Client: The target is an RNA-binding S4 domain-containing protein from Lactobacillales: MFNNENEGWILKQQVILETEFMTLGQMLKETTVIGSGGQAKWYLAENTVLVDGEPENRRGRKLYPGMMIEVPDVGTFFMVKKGKVNNEAE

The starting nanobody, numbered sequentially, is: QVQLQESGGGLVQAGGSLRLSCVASGRTDSILSTVWFRQAPGKERKFVAAIFEGNTYYAESVKGRFTISRDNAKNTVHLQMNSLKPEDTAVYYCHSLFLRTRKAYWGKGTQVTVSS

The two are predicted to dock like this:
Amino acid sequence: MFNNENEGWILKQQVILETEFMTLGQMLKETTVIGSGGQAKWYLAENTVLVDGEPENRRGRKLYPGMMIEVPDVGTFFMVKKGKVNNEAE
Amino acid sequence: QVQLQESGGGLVQAGGSLRLSCVASGRTDSILSTVWFRQAPGKERKFVAAIFEGNTYYAESVKGRFTISRDNAKNTVHLQMNSLKPEDTAVYYCHSLFLRTRKAYWGKGTQVTVSS
């Protein structure tokens, strides 16, 4: 059972992948958690970001569809890919 | 503690099919998402397919040949692999994220070998 009951972390956003993945640094920039990709290293050193529940401080960490990223004091993001589901190509 | 086990791998001729399963055991909550990866010897682990809230996603190299699906009653995710090619040869891993624990776990891997 899944729902958005725990308001302390329920601020969630889907991040749309145009390719197979983006890096954690790219995700932080695309979601405006940081102002530029160059800030990613310092941001991750100062803030414990969780990828699928594990702390991650590498800006090069690859993020694929179905992964969850928790950013402290910001919210939770889920990686998705636009296009049709099932067997049809996009 | 959650344990994931892949099964259904094996040796198959090119053009054949295999159905992989990723089974969660122990006292587990619901699977929120599952991602299948594969790794050939000496290569980086590569994304294959994912399922998240009823939506499915595929690497370009497997679209139209592979189908990911979920059996919520058994807390199991399947990967149906059709029209297999030698380049599909790899160890296949599932990586499932669980709703309440908000943590993902890796399976131990299952070998798929496609002979020409």

Consultant: Every structure and every verdict on binding here comes from prediction, not measurement.

Client: What does L97M in the binder's CDR3 do?

Consultant: It ranks far worse than the start. Leu97 rests against target Asp52 and Met68, whereas the methionine design has no reliable placement on the target. Both side chains are hydrophobic, so leucine's compact, branched shape probably matters.

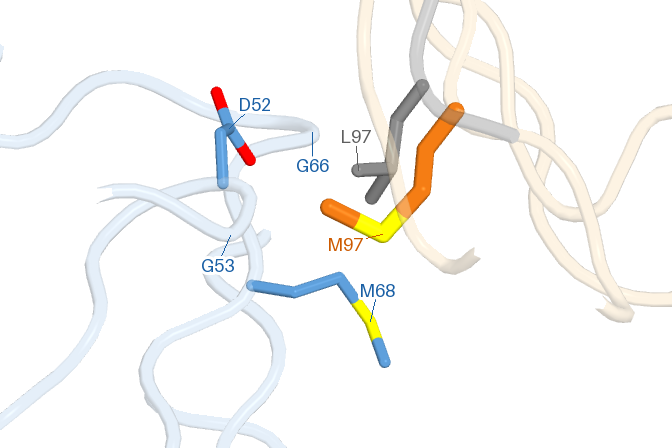
L97M beside target Asp52 and Met68, with the old side chain gray, the new one orange and target residues blue. Here and below, any dashes link polar atoms that lie close in one sampled model; a bond that most other predictions lack is treated as absent in the text.

Client: What about N55D/L99S, in CDR2 and CDR3?

Consultant: Computed binding goes down sharply, and the docking becomes uncertain. Neither Asn55 nor Leu99 of the binder steadily touches the target, so the contacts don't explain this.

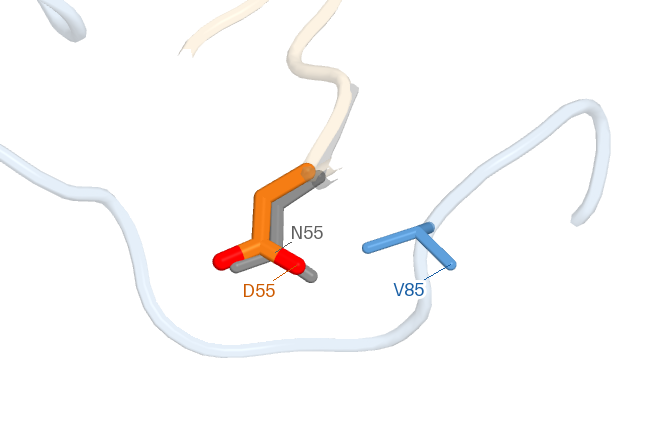
N55D overlaid on the earlier pose, near target Val85.

Client: And L97N/R102D, both in CDR3?

Consultant: This is expected to be a much weaker binder, with no dependable pose. Binder Arg102 lies against target Trp9 and Met68 and forms a salt bridge with Glu70, which aspartate could repel. Asparagine also makes the Leu97 site polar, so either replacement could be responsible.

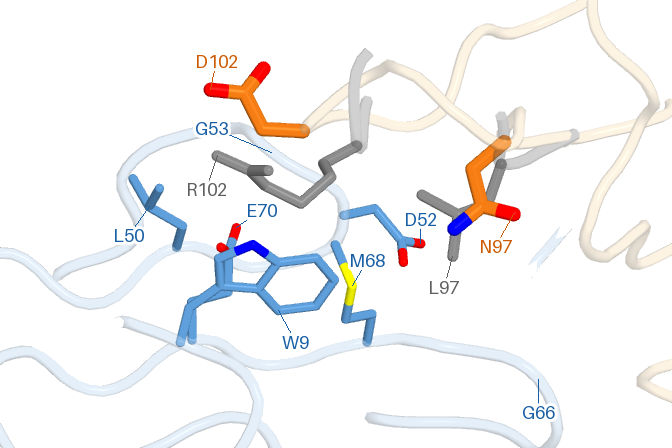
L97N/R102D on the earlier pose, with target Trp9, Asp52, Met68 and Glu70.

Client: How does A59H in CDR2 fare?

Consultant: It ranks far worse. Binder Ala59 only grazes target Glu20, and with histidine no convincing complex emerges. The ring may need more room than this edge of the interface offers.

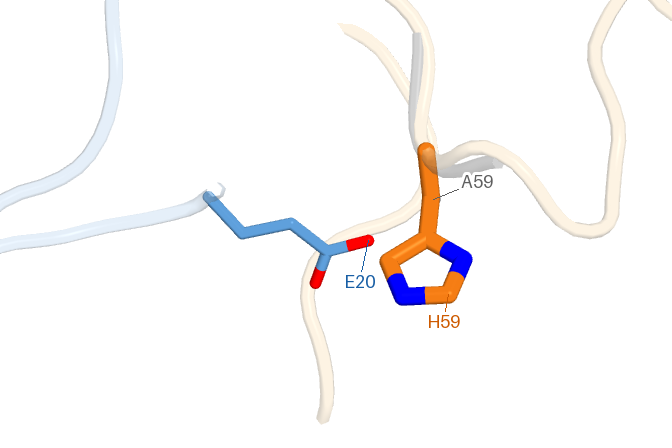
A59H overlaid on the earlier pose, beside target Glu20.

Client: What happens with L32I/G54S, in CDR1 and CDR2?

Consultant: Computed binding is about unchanged, so the start remains the best design so far. Binder Leu32 touches target Phe78, while Ile32 meets Trp9 instead; position 54 has no steady contact either way. Binder Leu99 also reaches Trp9, but binder Glu44 loses its salt bridge to target Lys62. The gains and losses may cancel.

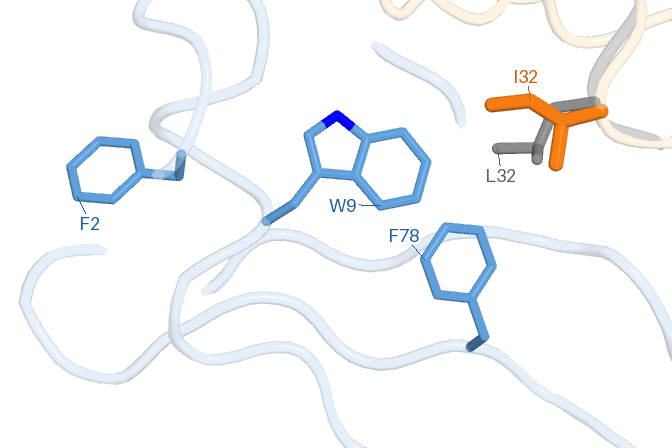
L32I with target Phe2, Trp9 and Phe78.

Client: And A50Y/T56V in CDR2?

Consultant: That design ranks far worse and cannot be placed reliably. Binder Ala50 sits against target Pro65, while Thr56 just brushes target Lys84 and Val85. A bulky tyrosine plausibly crowds the proline, though the valine's effect isn't separated out.

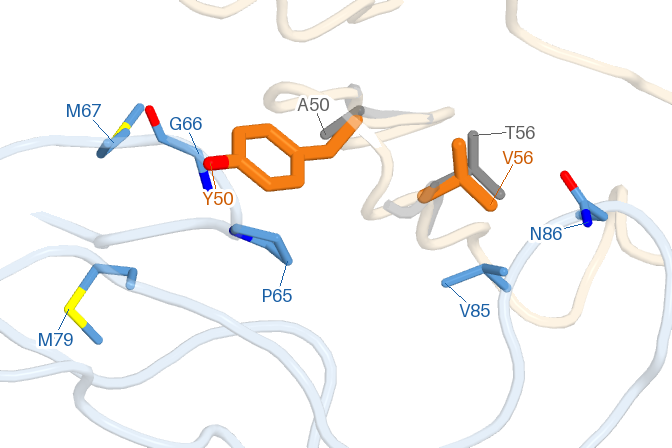
A50Y/T56V on the earlier pose, with target Pro65, Gly66 and Val85.

Client: What does T56I/Y57E do in that loop?

Consultant: Computed binding goes down. Binder Tyr57 covers target Pro65, Val80 and Lys81; glutamate misses Val80, and Ile56 has no steady partner. Elsewhere, binder Phe52 gains target Pro65, while binder Lys103 leaves target Gly53. Losing the broad aromatic surface may be the main cost.

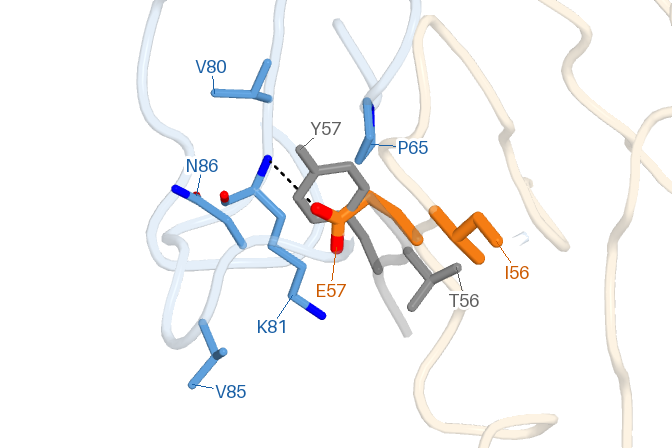
T56I/Y57E with target Pro65, Val80, Lys81 and Val85.

Client: How about Y57G/A59D?

Consultant: A much weaker binder is expected, and its pose is uncertain. Glycine removes the ring that lies on target Pro65, Val80 and Lys81, while aspartate brings a negative charge near target Glu20. Both could hurt.

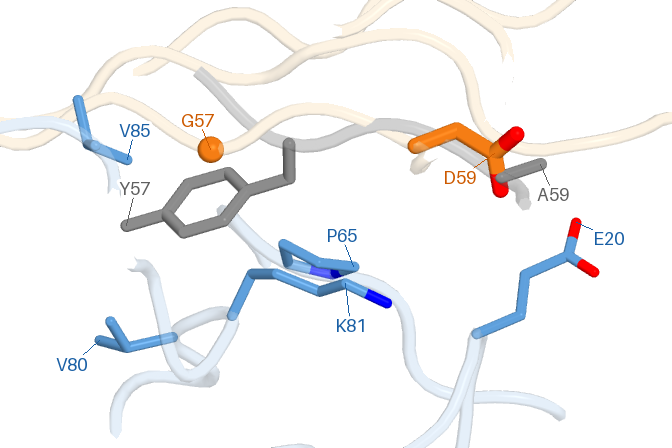
Y57G/A59D with target Glu20, Pro65, Val80 and Lys81.

Client: And T28I/L99R, in CDR1 and CDR3?

Consultant: It ranks far worse, with no trustworthy docking. Neither original residue holds a steady contact with the target, so the cause is unclear.

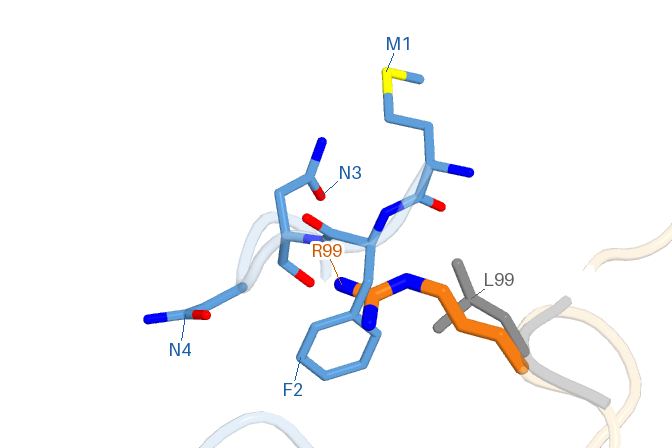
L99R on the earlier pose, near target Met1, Phe2, Asn3 and Asn4.

Client: What does R102S do alone?

Consultant: Computed binding drops steeply, and no clear pose remains. Serine is too short to reproduce arginine's packing against target Trp9 and Met68, and has no charge to pair with Glu70. The starting design appears to need that reach, that charge or both.

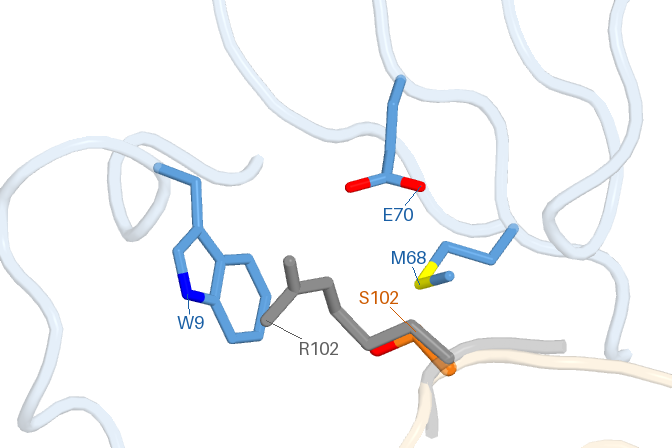
R102S on the earlier pose, with target Trp9, Met68 and Glu70.

Client: And S30G/R102Q?

Consultant: This ranks far worse too, without a settled pose. Binder Ser30 in CDR1 has no steady contact. Glutamine keeps more of Arg102's length but cannot form the salt bridge, which fits a role for charge, although glycine may also loosen CDR1.

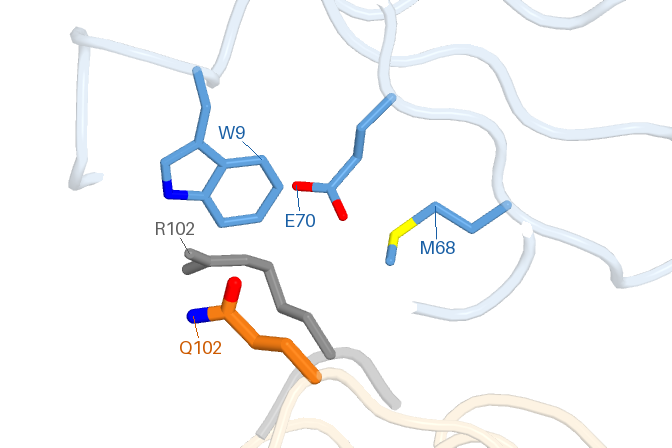
R102Q on the earlier pose, with target Trp9, Met68 and Glu70.

Client: How does K103T in CDR3 compare?

Consultant: It is expected to be a much weaker binder, with uncertain placement. Binder Lys103 lies against target Gly53, and its neighbor Ala104 makes a backbone hydrogen bond with target Asp52. Threonine branches close to the backbone and might disturb that pairing.

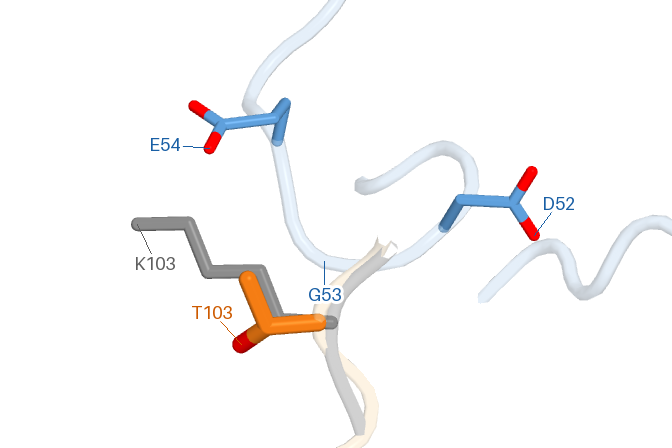
K103T on the earlier pose, with target Asp52, Gly53 and Glu54.

Client: What about D29S/L32I in CDR1?

Consultant: It ranks better and becomes the best design so far. Binder position 29 has no steady contact before or after, and Ile32 touches target Phe78 as leucine does, though the pose shifts. These contacts don't explain the gain. L32I with G54S makes no real difference, which hints at a role for D29S, but neither replacement is tested alone.

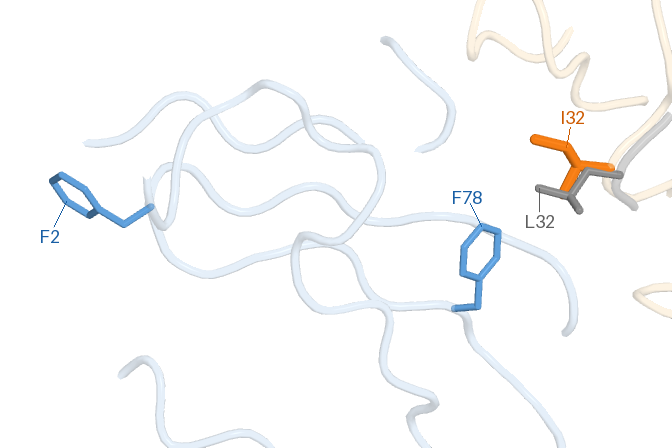
L32I with target Phe2 and Phe78.

Client: With those carried forward, what does V35I in CDR1 do?

Consultant: Computed binding goes up, and the replacement is kept. Binder Val35 only skims target Pro65, whereas Ile35 settles against target Met67. The extra carbon probably lets it reach a hydrophobic partner that valine misses.

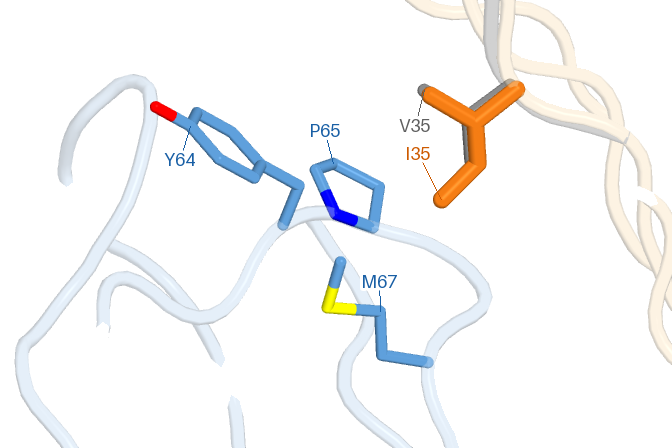
V35I with target Tyr64, Pro65 and Met67.

Client: And adding T34S/H95Y, in CDR1 and CDR3?

Consultant: This is expected to be a stronger binder, so it is now the best design so far. Binder His95 rests on target Asp52; Tyr95 keeps that contact, hydrogen-bonds to Asp52 and reaches target Met67. Position 34 has no steady contact either way, making tyrosine the likelier contributor, though that isn't isolated. The gain comes despite binder Arg102 now lying near target Lys12, another positive charge.

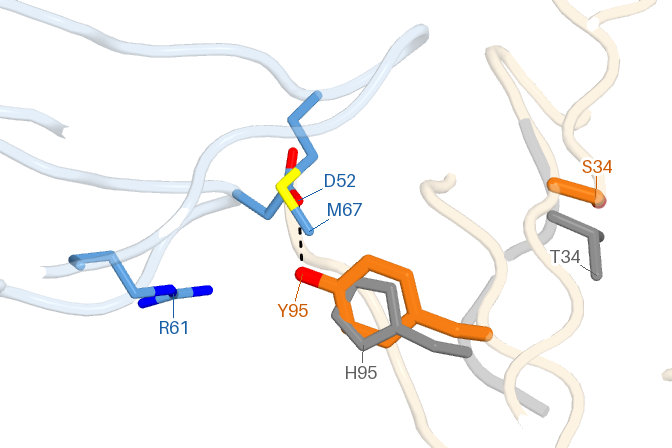
T34S/H95Y with target Asp52, Arg61 and Met67.

Client: What does A50I do to that design?

Consultant: Computed binding falls sharply. Alanine's methyl group fits against target Pro65, while the isoleucine design finds no reliable pose. As a lone replacement, it suggests there is little spare room here.

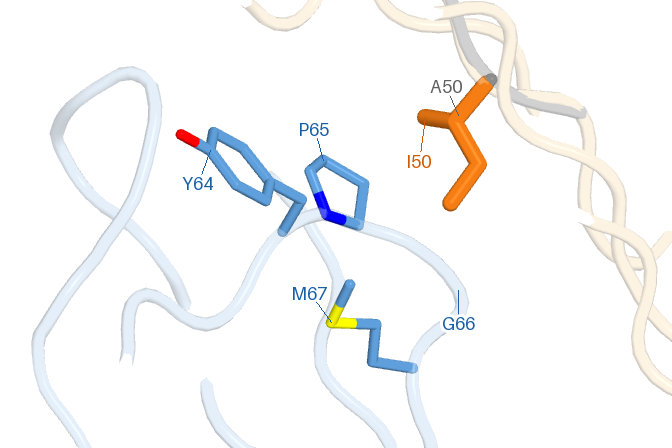
A50I on the earlier pose, with target Tyr64, Pro65, Gly66 and Met67.

Client: And I35V/A50M?

Consultant: It ranks far worse, and the docking is unresolved. Valine undoes the replacement that reaches target Met67, and methionine puts a long side chain by target Pro65. Lost packing and crowding may both contribute.

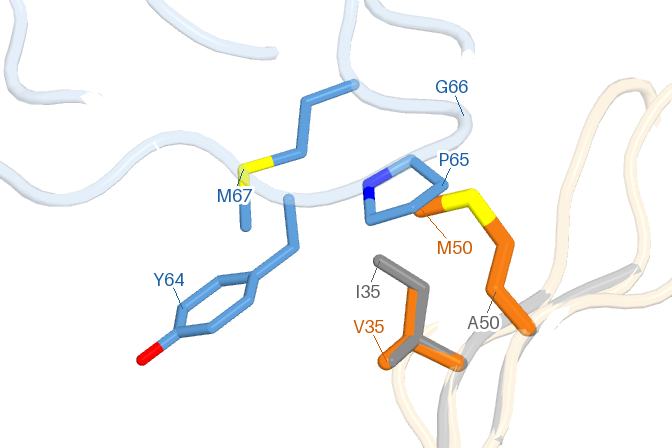
I35V/A50M on the earlier pose, with target Pro65 and Met67.

Client: How does T56R/L99T fare?

Consultant: It ranks about the same and isn't kept. Binder Thr56 has no steady contact at this stage, and arginine only brushes target Lys84 and Asn86. Binder Leu99 now lies against target Glu5 and Trp9, contacts that threonine gives up. Either they matter little or the replacements offset each other.

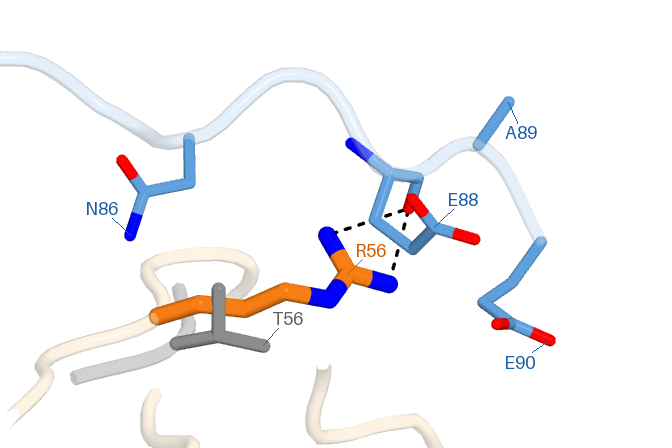
T56R with target Asn86, Glu88, Ala89 and Glu90.

Client: Which design is best overall?

Consultant: The one carrying D29S/L32I/T34S/V35I/H95Y, which ranks far better than the start and has a confidently predicted interface: QVQLQESGGGLVQAGGSLRLSCVASGRTSSIISSIWFRQAPGKERKFVAAIFEGNTYYAESVKGRFTISRDNAKNTVHLQMNSLKPEDTAVYYCYSLFLRTRKAYWGKGTQVTVSS

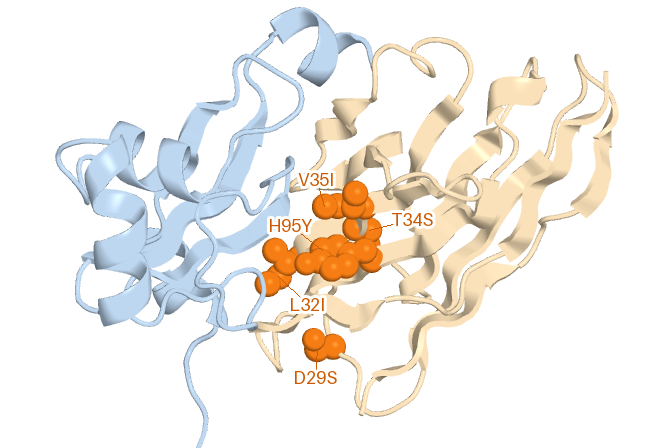
The final complex, with the target pale blue, the binder pale orange and side chains that differ from the start as orange spheres.

Client: So what does this target want from a binder?

Consultant: The predictions favor hydrophobic and aromatic cover over the target's stretch from Tyr64 to Met68 and over Phe78 and Val80. The binder supplies it through framework Phe37 and Phe47, together with Ile32, Phe52, Tyr57 and Leu97. Isoleucine at 35 reaches target Met67, as does tyrosine at 95, which is favored alongside Ser34. Polar links complete the interface: binder Tyr95 and Ala104 hydrogen-bond to target Asp52, binder Ser33 to the backbone of target Gly66, and binder Glu44 pairs with target Lys62.

They also favor keeping the binder's small Ala50 and Ala59, since every design that enlarges either ranks far worse. Methionine at 97 and threonine at 103 are disfavored, as are the paired replacements that remove Tyr57. Arg102 is worth keeping on the evidence of the starting design, but its salt bridge to target Glu70 is absent from the final model, so its value there is less certain.